# Reshaping a minibinder against bacterioferritin

The target was a bacterioferritin from Rikenellaceae, a member of a family of iron storage proteins.

Target sequence: MEEKSQNKFQESIDLLNDAIAKEIATSMQYMYFHVRFEDAGYEYLSRMMRQISIAEMHHIEEFSERIMYLQGDVDMNPAFKTRQIHDVQEGLKFCMELEANTIESYNMASRTASEHKDAVTHKLFQDTIVEEEQHHDLFRTELQNFIDYGPKEYLLMQSIAGSKANSKKAGHPEMYKEED

The starting binder was a 65-residue miniprotein that met it with two helices.

Starting sequence: GLSAKDLEIMIKVIQEMIEELAAEMKDGDSPKVDWMIKFLEAQLPVIKEALDELEEEEEEEEEED

This is the structural model for those sequences.
């Protein structure tokens, strides 16, 4: 039937699919950084990237479930191809800016959902923004630490954390939330 | 795009994540863990296709010489 073109919540479905495209691309981008930092022995950054990548995957699930309730179609195509960035400082800046752009996009999406009388989608974007602000703050903090300590000292600290993980595992510094 | 080495490592990491999640499910059924496994499994063919395309490009470059 052609009822999909007349879906009362089609605007929300389009917003959620746009968000899913960003979340897929972002989760893969952070998985790439996880791989690069793990290979370099930067365990703290590596673990942070993996945890944030997983958080973005959970957003995909939540947005998809909402679309399904609204009787829409989920589109699982990433918004951009993963970027190859080898420089740690450039990578941290890229992640921080990516989070800032997502926060801005989701703020607009939240408003649009409210204007179209979809309170649940409005709240879903609001709740997601809180998480993205936490991600943004983590990247901003690491970038500032990189700048403040300089590349040699910062990267040495990351390598020492990796060495401790290889010998102990239990002594990992906590850089992100382990659970709720 | 990503290098062939990066793609190969991403495949390995994703496979390891799937194994870890599968081990967690042995203690109980979890719809969120099951969803994550399926999502990760869906990424593997996409990454493998990208790797295959890079290997084809390398073969074509060798033939030009």
């Amino acid at each position: 039937m052609e009822e999909k073109s007349q879906n009362k919540f089609q605007e929300s479905i389009d917003l959620l699919n746009d968000a899913i495209a960003k979340e897929i691309a972002t989760s893969m981008q952070y998985m790439y950084f996880h791989v690069r930092f793990e290979d370099a022995g930067y365990e703290y950054l590596s673990r942070m990237m993996r945890q944030i990548s997983i958080a973005e995957m959970h957003h995909i699930e939540e947005f998809s479930e909402r679309i399904m309730y609204l009787q829409g179609d989920v589109d699982m195509n990433p918004a951009f191809k993963t970027r190859q960035i080898h420089d740690v400082q450039e990578g941290l800046k890229f992640c921080m800016e990516l989070e800032a752009n997502t926060i801005e996009s989701y703020n607009m999406a939240s408003r649009t959902a409210s204007e179209h009388k979809d309170a649940v989608t409005h709240k879903l974007f609001q709740d997601t923004i809180v998480e993205e602000e936490q991600h943004h703050d983590l990247f901003r903090t690491e970038l500032q630490n990189f700048i403040d300590y300089g590349p040699k000292e910062y990267l040495l600290m990351q390598s020492i954390a990796g060495s401790k993980a290889n010998s102990k595992k239990a002594g990992h510094p906590e850089m992100y939330k382990e659970e709720d | 795009g990503l290098s062939a080495k990066d793609l190969e490592i991403m495949i390995k990491v994703i496979q390891e994540m799937i194994e870890e999640l599968a081990a967690e499910m042995k203690d109980g059924d979890s719809p969120k863990v099951d969803w994550m496994i399926k999502f990760l499994e869906a990424q593997l063919p996409v990454i493998k296709e990208a790797l295959d395309e890079l290997e084809e490009e390398e073969e074509e470059e060798e033939e030009e010489d």

The site was mostly helical. Its greasy middle included target residues M28, M31, Y32, V35, I54, M57 and I60, with M76 on a nearby loop. Around these lay the target's charged R36, D39, R50, E61 and E65.

Every structure and effect described here was computed, not measured. Each round tested a set of replacements on the incumbent, the best design up to that point.

## Round 1

The binder received M to A at position 10, E to A at 20, K to Y at 32 and L to K at 40. M10 had rested on target M31 and Y32, E20 had paired with target R50, K32 had grazed target E61, and L40 had covered target M57.

Predicted binding was much weaker, and the variant had no reliable placement. Stripping hydrophobic contacts and a salt bridge together may have been too costly.

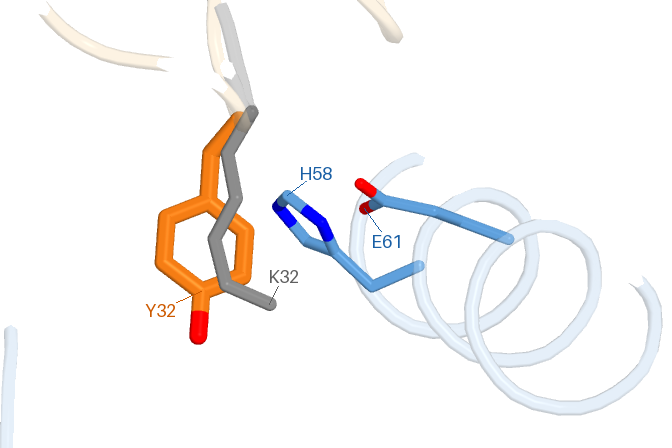
K to Y at position 32, overlaid on the incumbent's pose near target H58 and E61, with the old side chain gray, the new one orange and target residues blue. Here and below, any dashes link polar atoms that lie close in one sampled model; some don't hold up in repeat predictions, and the text doesn't count them.

## Round 2

Next came K to H at position 5, W to I at 35, F to L at 39 and L to A at 54. K5 had brushed target D39, and L54 had no lasting partner. W35 had lain against target I60 and E61, and F39 against target M28, M57, I60 and M76.

The variant scored below the incumbent, with an uncertain pose. Shrinking both aromatics may have left too little surface against the target.

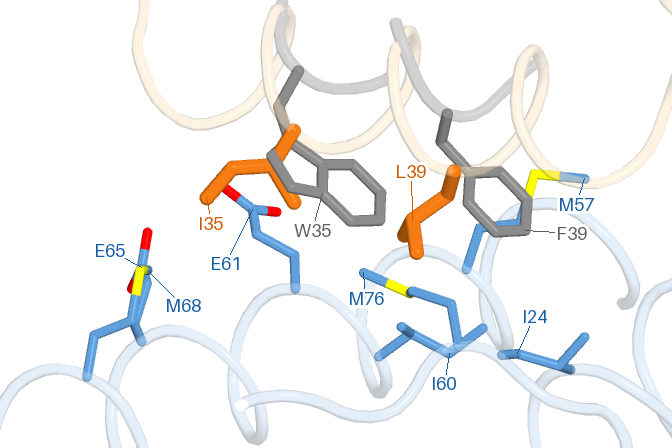
F to L at position 39 and W to I at 35, near target M57, I60, E61 and M76.

## Round 3

This round combined S to D at position 3, M to S at 17, W to K at 35 and F to Y at 39. S3 had only skimmed target Q84, while M17 had contacted target M31, R50 and I54. W35 and F39 flanked target I60.

The set was predicted to impair binding severely. No dependable pose emerged, but making three largely hydrophobic contacts more polar was a plausible cause.

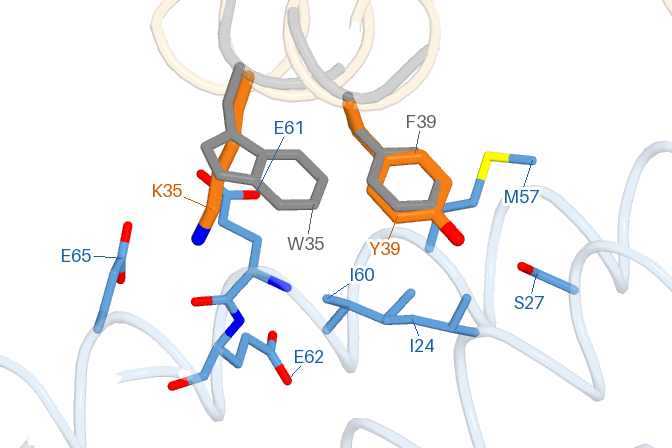
F to Y at position 39 and W to K at 35, overlaid on the incumbent's pose near target M57, I60 and E61.

## Round 4

The replacements were L to K at position 2, K to E at 5, E to N at 20 and F to L at 39. L2 had leaned on target Y32, T82 and Q84. K5 sat near target D39, E20 bridged to target R50, and F39 occupied the greasy middle.

Predicted binding was weaker, and the contacts were unresolved. A glutamate beside target D39 might have been repelled, though it was only one suspect.

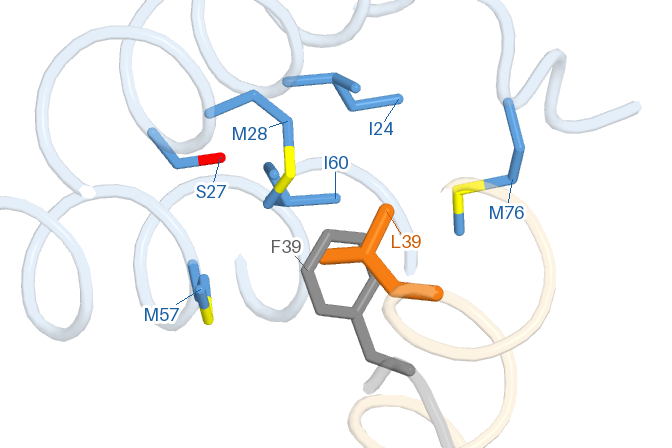
F to L at position 39, near target M28, M57, I60 and M76.

## Round 5

Here the binder took L to E at position 2, M to W at 17, E to K at 20 and W to R at 35. The old residues had met target Y32, I54, R50 and I60, respectively, among others.

This design scored below the incumbent and could not be placed with confidence. Lysine facing target R50 could have turned attraction into repulsion, and the bulky W17 may have fitted poorly.

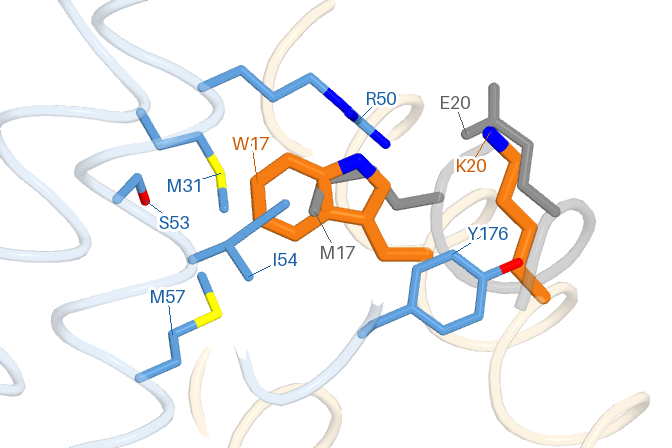
M to W at position 17 and E to K at 20, near target M31, R50, I54 and M57.

## Round 6

W to I at position 35 was paired with I to L at 47. W35 had covered target I60 and E61, whereas I47 had no consistent target contact.

The pair was predicted to impair binding, and the pose was doubtful. Since the change at 47 was conservative, losing the broad tryptophan ring seemed the likelier cause.

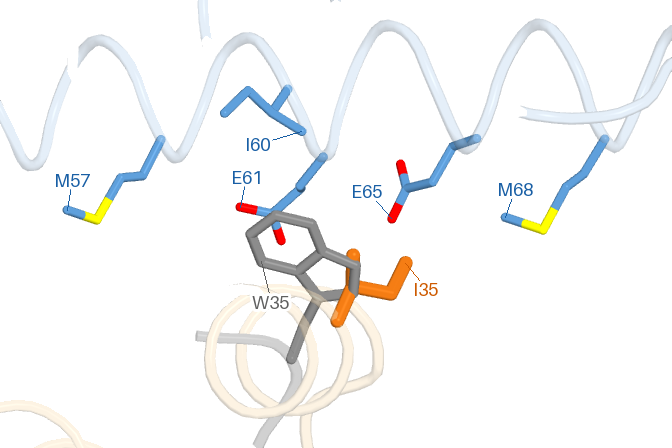
W to I at position 35, near target I60, E61, E65 and M68.

## Round 7

Both replacements added bulk: L to Y at position 2 and F to W at 39. L2 had sat by target Y32, T82 and Q84, and F39 among target M28, M57, I60 and M76.

Predicted binding became far weaker. The larger rings may have crowded the interface, although there was no trustworthy pose to confirm this.

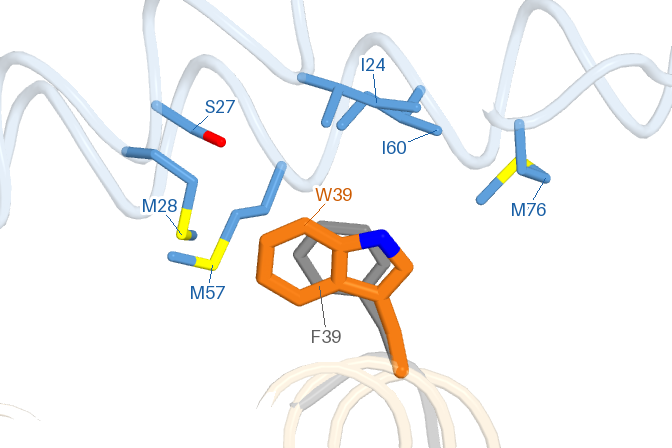
F to W at position 39, overlaid on the incumbent's pose near target M28, M57, I60 and M76.

## Round 8

The binder received K to R at positions 5 and 32. These lysines had made only glancing contact with target D39 and E61, respectively.

Predicted binding was stronger, and this became the incumbent. R5 formed a salt bridge with target D39. R32 bridged to target E61 and E62 and hydrogen-bonded to target H58. The charge was unchanged, so the gain probably came from arginine's reach and its flat guanidinium group, which can engage several partners at once.

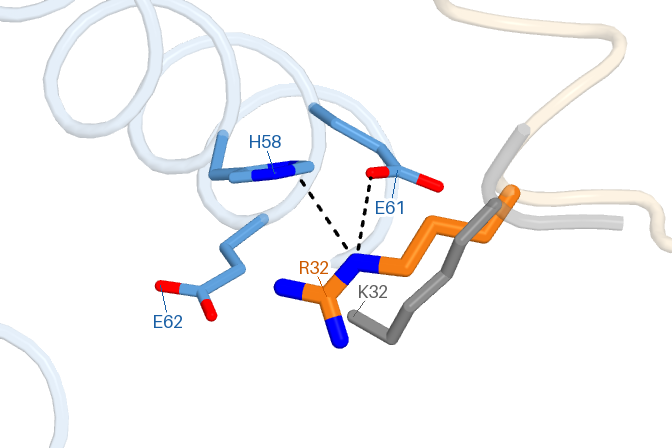
K to R at position 32, near target H58, E61 and E62.

## Round 9

S to T at position 3 came with V to E at 13. S3 had grazed target Q84, and V13 had lightly contacted target M31, H34, V35 and R50.

The variant scored far below the incumbent. T3 behaved much like serine, while E13 hydrogen-bonded to target H34 and pressed against target V35. The new bond probably could not repay the cost of drawing a charge out of water into partly greasy surroundings.

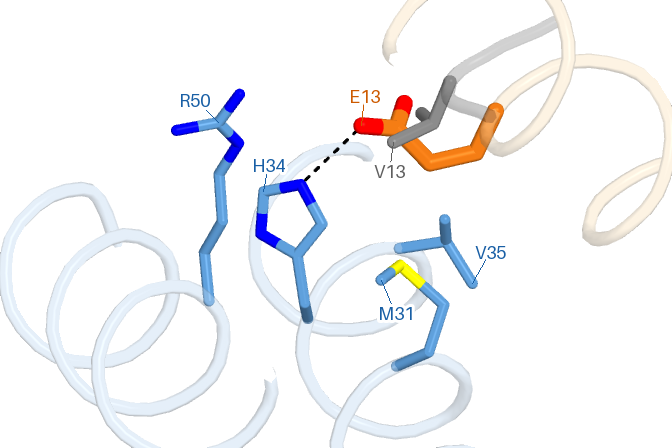
V to E at position 13, near target M31, H34, V35 and R50.

## Round 10

This round tried I to K at position 9 and M to R at 36. I9 had touched target V35, and M36 had lain across target M57 and H58.

The pair was predicted to improve binding and was carried forward. K9 kept its contact with target V35 and reached target D39. The binder's R36 retained both of methionine's partners and added a salt bridge to target E61, although R32 lost its own bridges in this model. Both new residues seemed to suit the border of a hydrophobic patch, where a carbon stem can lie on the surface while a charged tip approaches an acid.

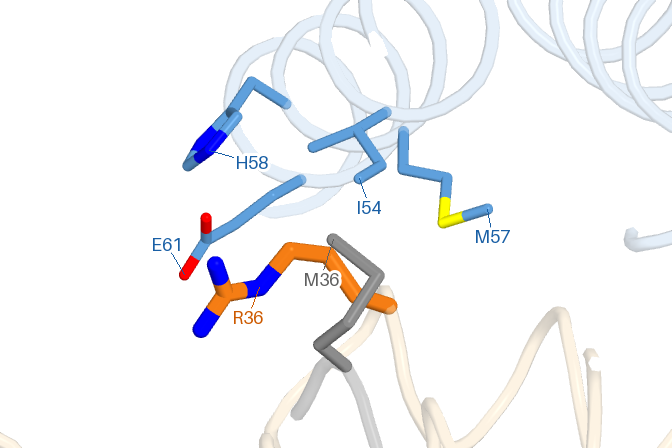
M to R at position 36, near target I54, M57, H58 and E61.

## Round 11

The replacements were E to D at position 20 and R to F at 36. E20 by now only skimmed target R50, while the binder's R36 contacted target M57 and H58 and bridged to target E61.

Predicted binding was much weaker. D20 had no stable partner, and F36 kept target M57 and H58 but lost E61. The missing salt bridge probably mattered, and a rigid ring may have fitted less well than flexible arginine or methionine.

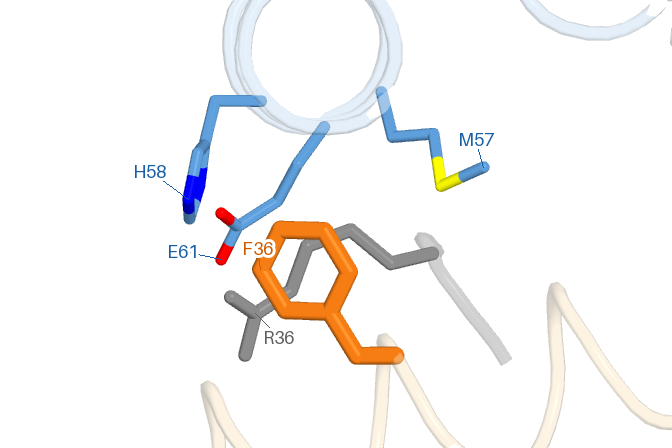
R to F at position 36, near target M57, H58 and E61.

## Round 12

The binder took G to V at position 1, L to W at 2, V to H at 33 and I to Y at 47. G1 had brushed target Q84, and L2 had met target Y32, T82 and Q84. V33 lacked a regular partner, while I47 now touched target M28.

The result scored far below the incumbent, without a credible pose. Every replacement was larger, so crowding was possible, but no contacts were available to explain the loss.

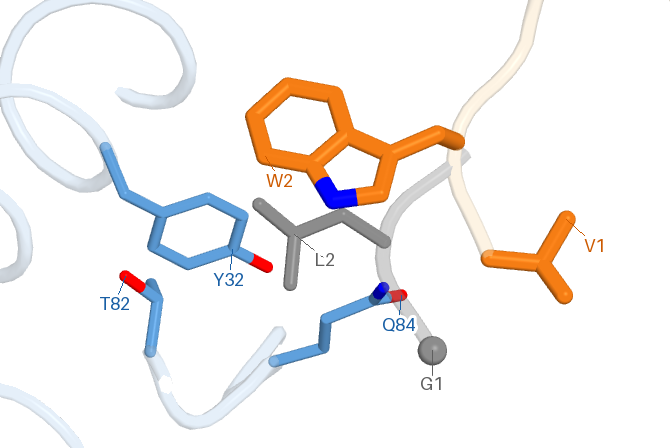
L to W at position 2 and G to V at 1, near target Y32, T82 and Q84.

## Round 13

This set comprised D to H at position 6, D to K at 34, K to R at 38 and F to L at 39. D6 had touched target Y32 and paired with target R36, and D34 had sat near the like-charged target E61. K38 had grazed target M76, while F39 spanned target I24, S27, M28, M57, I60 and M76.

Predicted binding was stronger, and all four replacements entered the incumbent. H6 gave up the salt bridge but hydrogen-bonded to target D39. K34 made no lasting contact, yet probably relieved repulsion. R38 lay against target M76 and hydrogen-bonded to the backbone of target V74, while L39 kept target M57, I60 and M76. Nearby, the binder's S3 engaged target Q84 and H86 as L2 left its old partners.

Leucine at 39 had also appeared in two losing sets, so it may have been merely tolerated, or dependent on its neighbours.

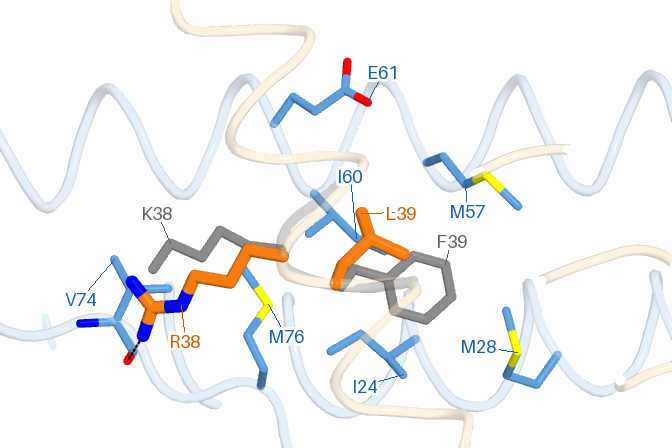
F to L at position 39 and K to R at 38, near target M57, I60, V74 and M76.

## Round 14

H to D at position 6 was combined with Q to I at 43. H6 had contacted target Y32, R36 and D39. Q43 had rested on target I24 and M28 and hydrogen-bonded to the backbone of target M76.

These replacements were predicted to impair binding greatly, and the pose became uncertain. Aspartate at 6 had been compatible with earlier incumbents, which cast suspicion on isoleucine, a side chain unable to make glutamine's hydrogen bond.

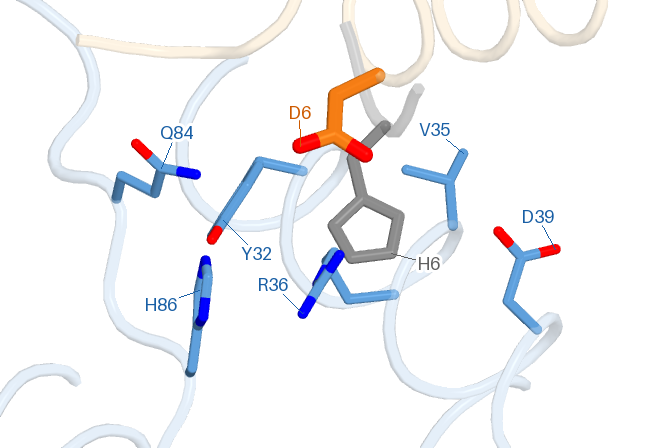
H to D at position 6, near target Y32, R36 and D39.

## Round 15

The replacements were H to D at position 6, R to K at 32, W to I at 35 and R to M at 36. H6 had bonded to target D39, and both arginines to target H58 and E61. W35 had spread over target E61, S64, E65, M68, V74 and M76.

Predicted binding was far weaker. D6 regained its bridge to target R36, but K32 and M36 made none of the arginines' polar bonds. I35 reached only target E61, S64 and M68. The thinning of contacts along the second helix probably drove the loss.

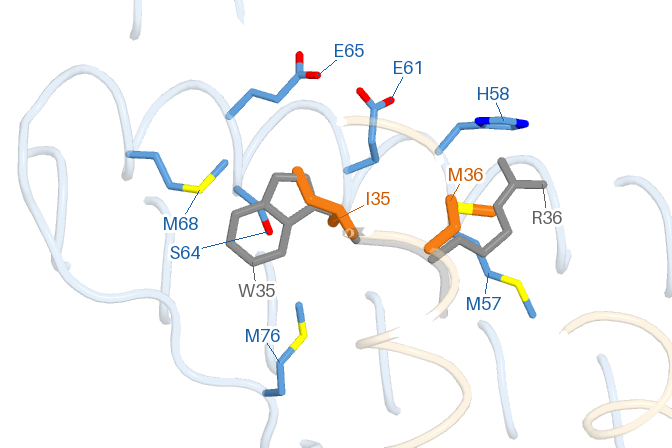
W to I at position 35 and R to M at 36, near target M57, H58, E61 and M68.

## What the target wants

The best design came from round 13 and also carried the replacements from rounds 8 and 10. It scored far above the start, with a confidently modelled interface.

Final sequence: GLSARHLEKMIKVIQEMIEELAAEMKDGDSPRVKWRIRLLEAQLPVIKEALDELEEEEEEEEEED

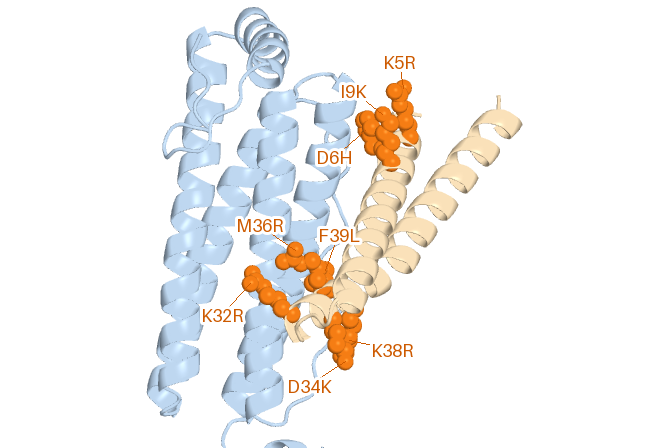
The final complex, with the target pale blue, the binder pale orange and side chains that differ from the start as orange spheres.

The predictions favored a hydrophobic centre. Binder M10 covered target M28, M31 and Y32, while M17, L39 and L40 gathered around target M57. Position 35 seemed to need tryptophan's breadth, since every set that removed it lost ground.

At the rim, they favored long, positive side chains: R5 and K9 facing target D39, and arginines at binder positions 32 and 36 facing target H58 and E61. Hydrogen bonds completed the interface, from binder H6 to target D39, from S3 to target Q84 and H86, and from R38 and Q43 to the target's loop backbone.

Designs fared worse with an acid at binder position 13, larger aromatics at 2 or 39, a ring at 36, or isoleucine at 43. Because replacements always came in groups, these preferences remained inferences. Overall, the predictions favored keeping the greasy middle covered and reaching the acids around it with flexible, basic side chains.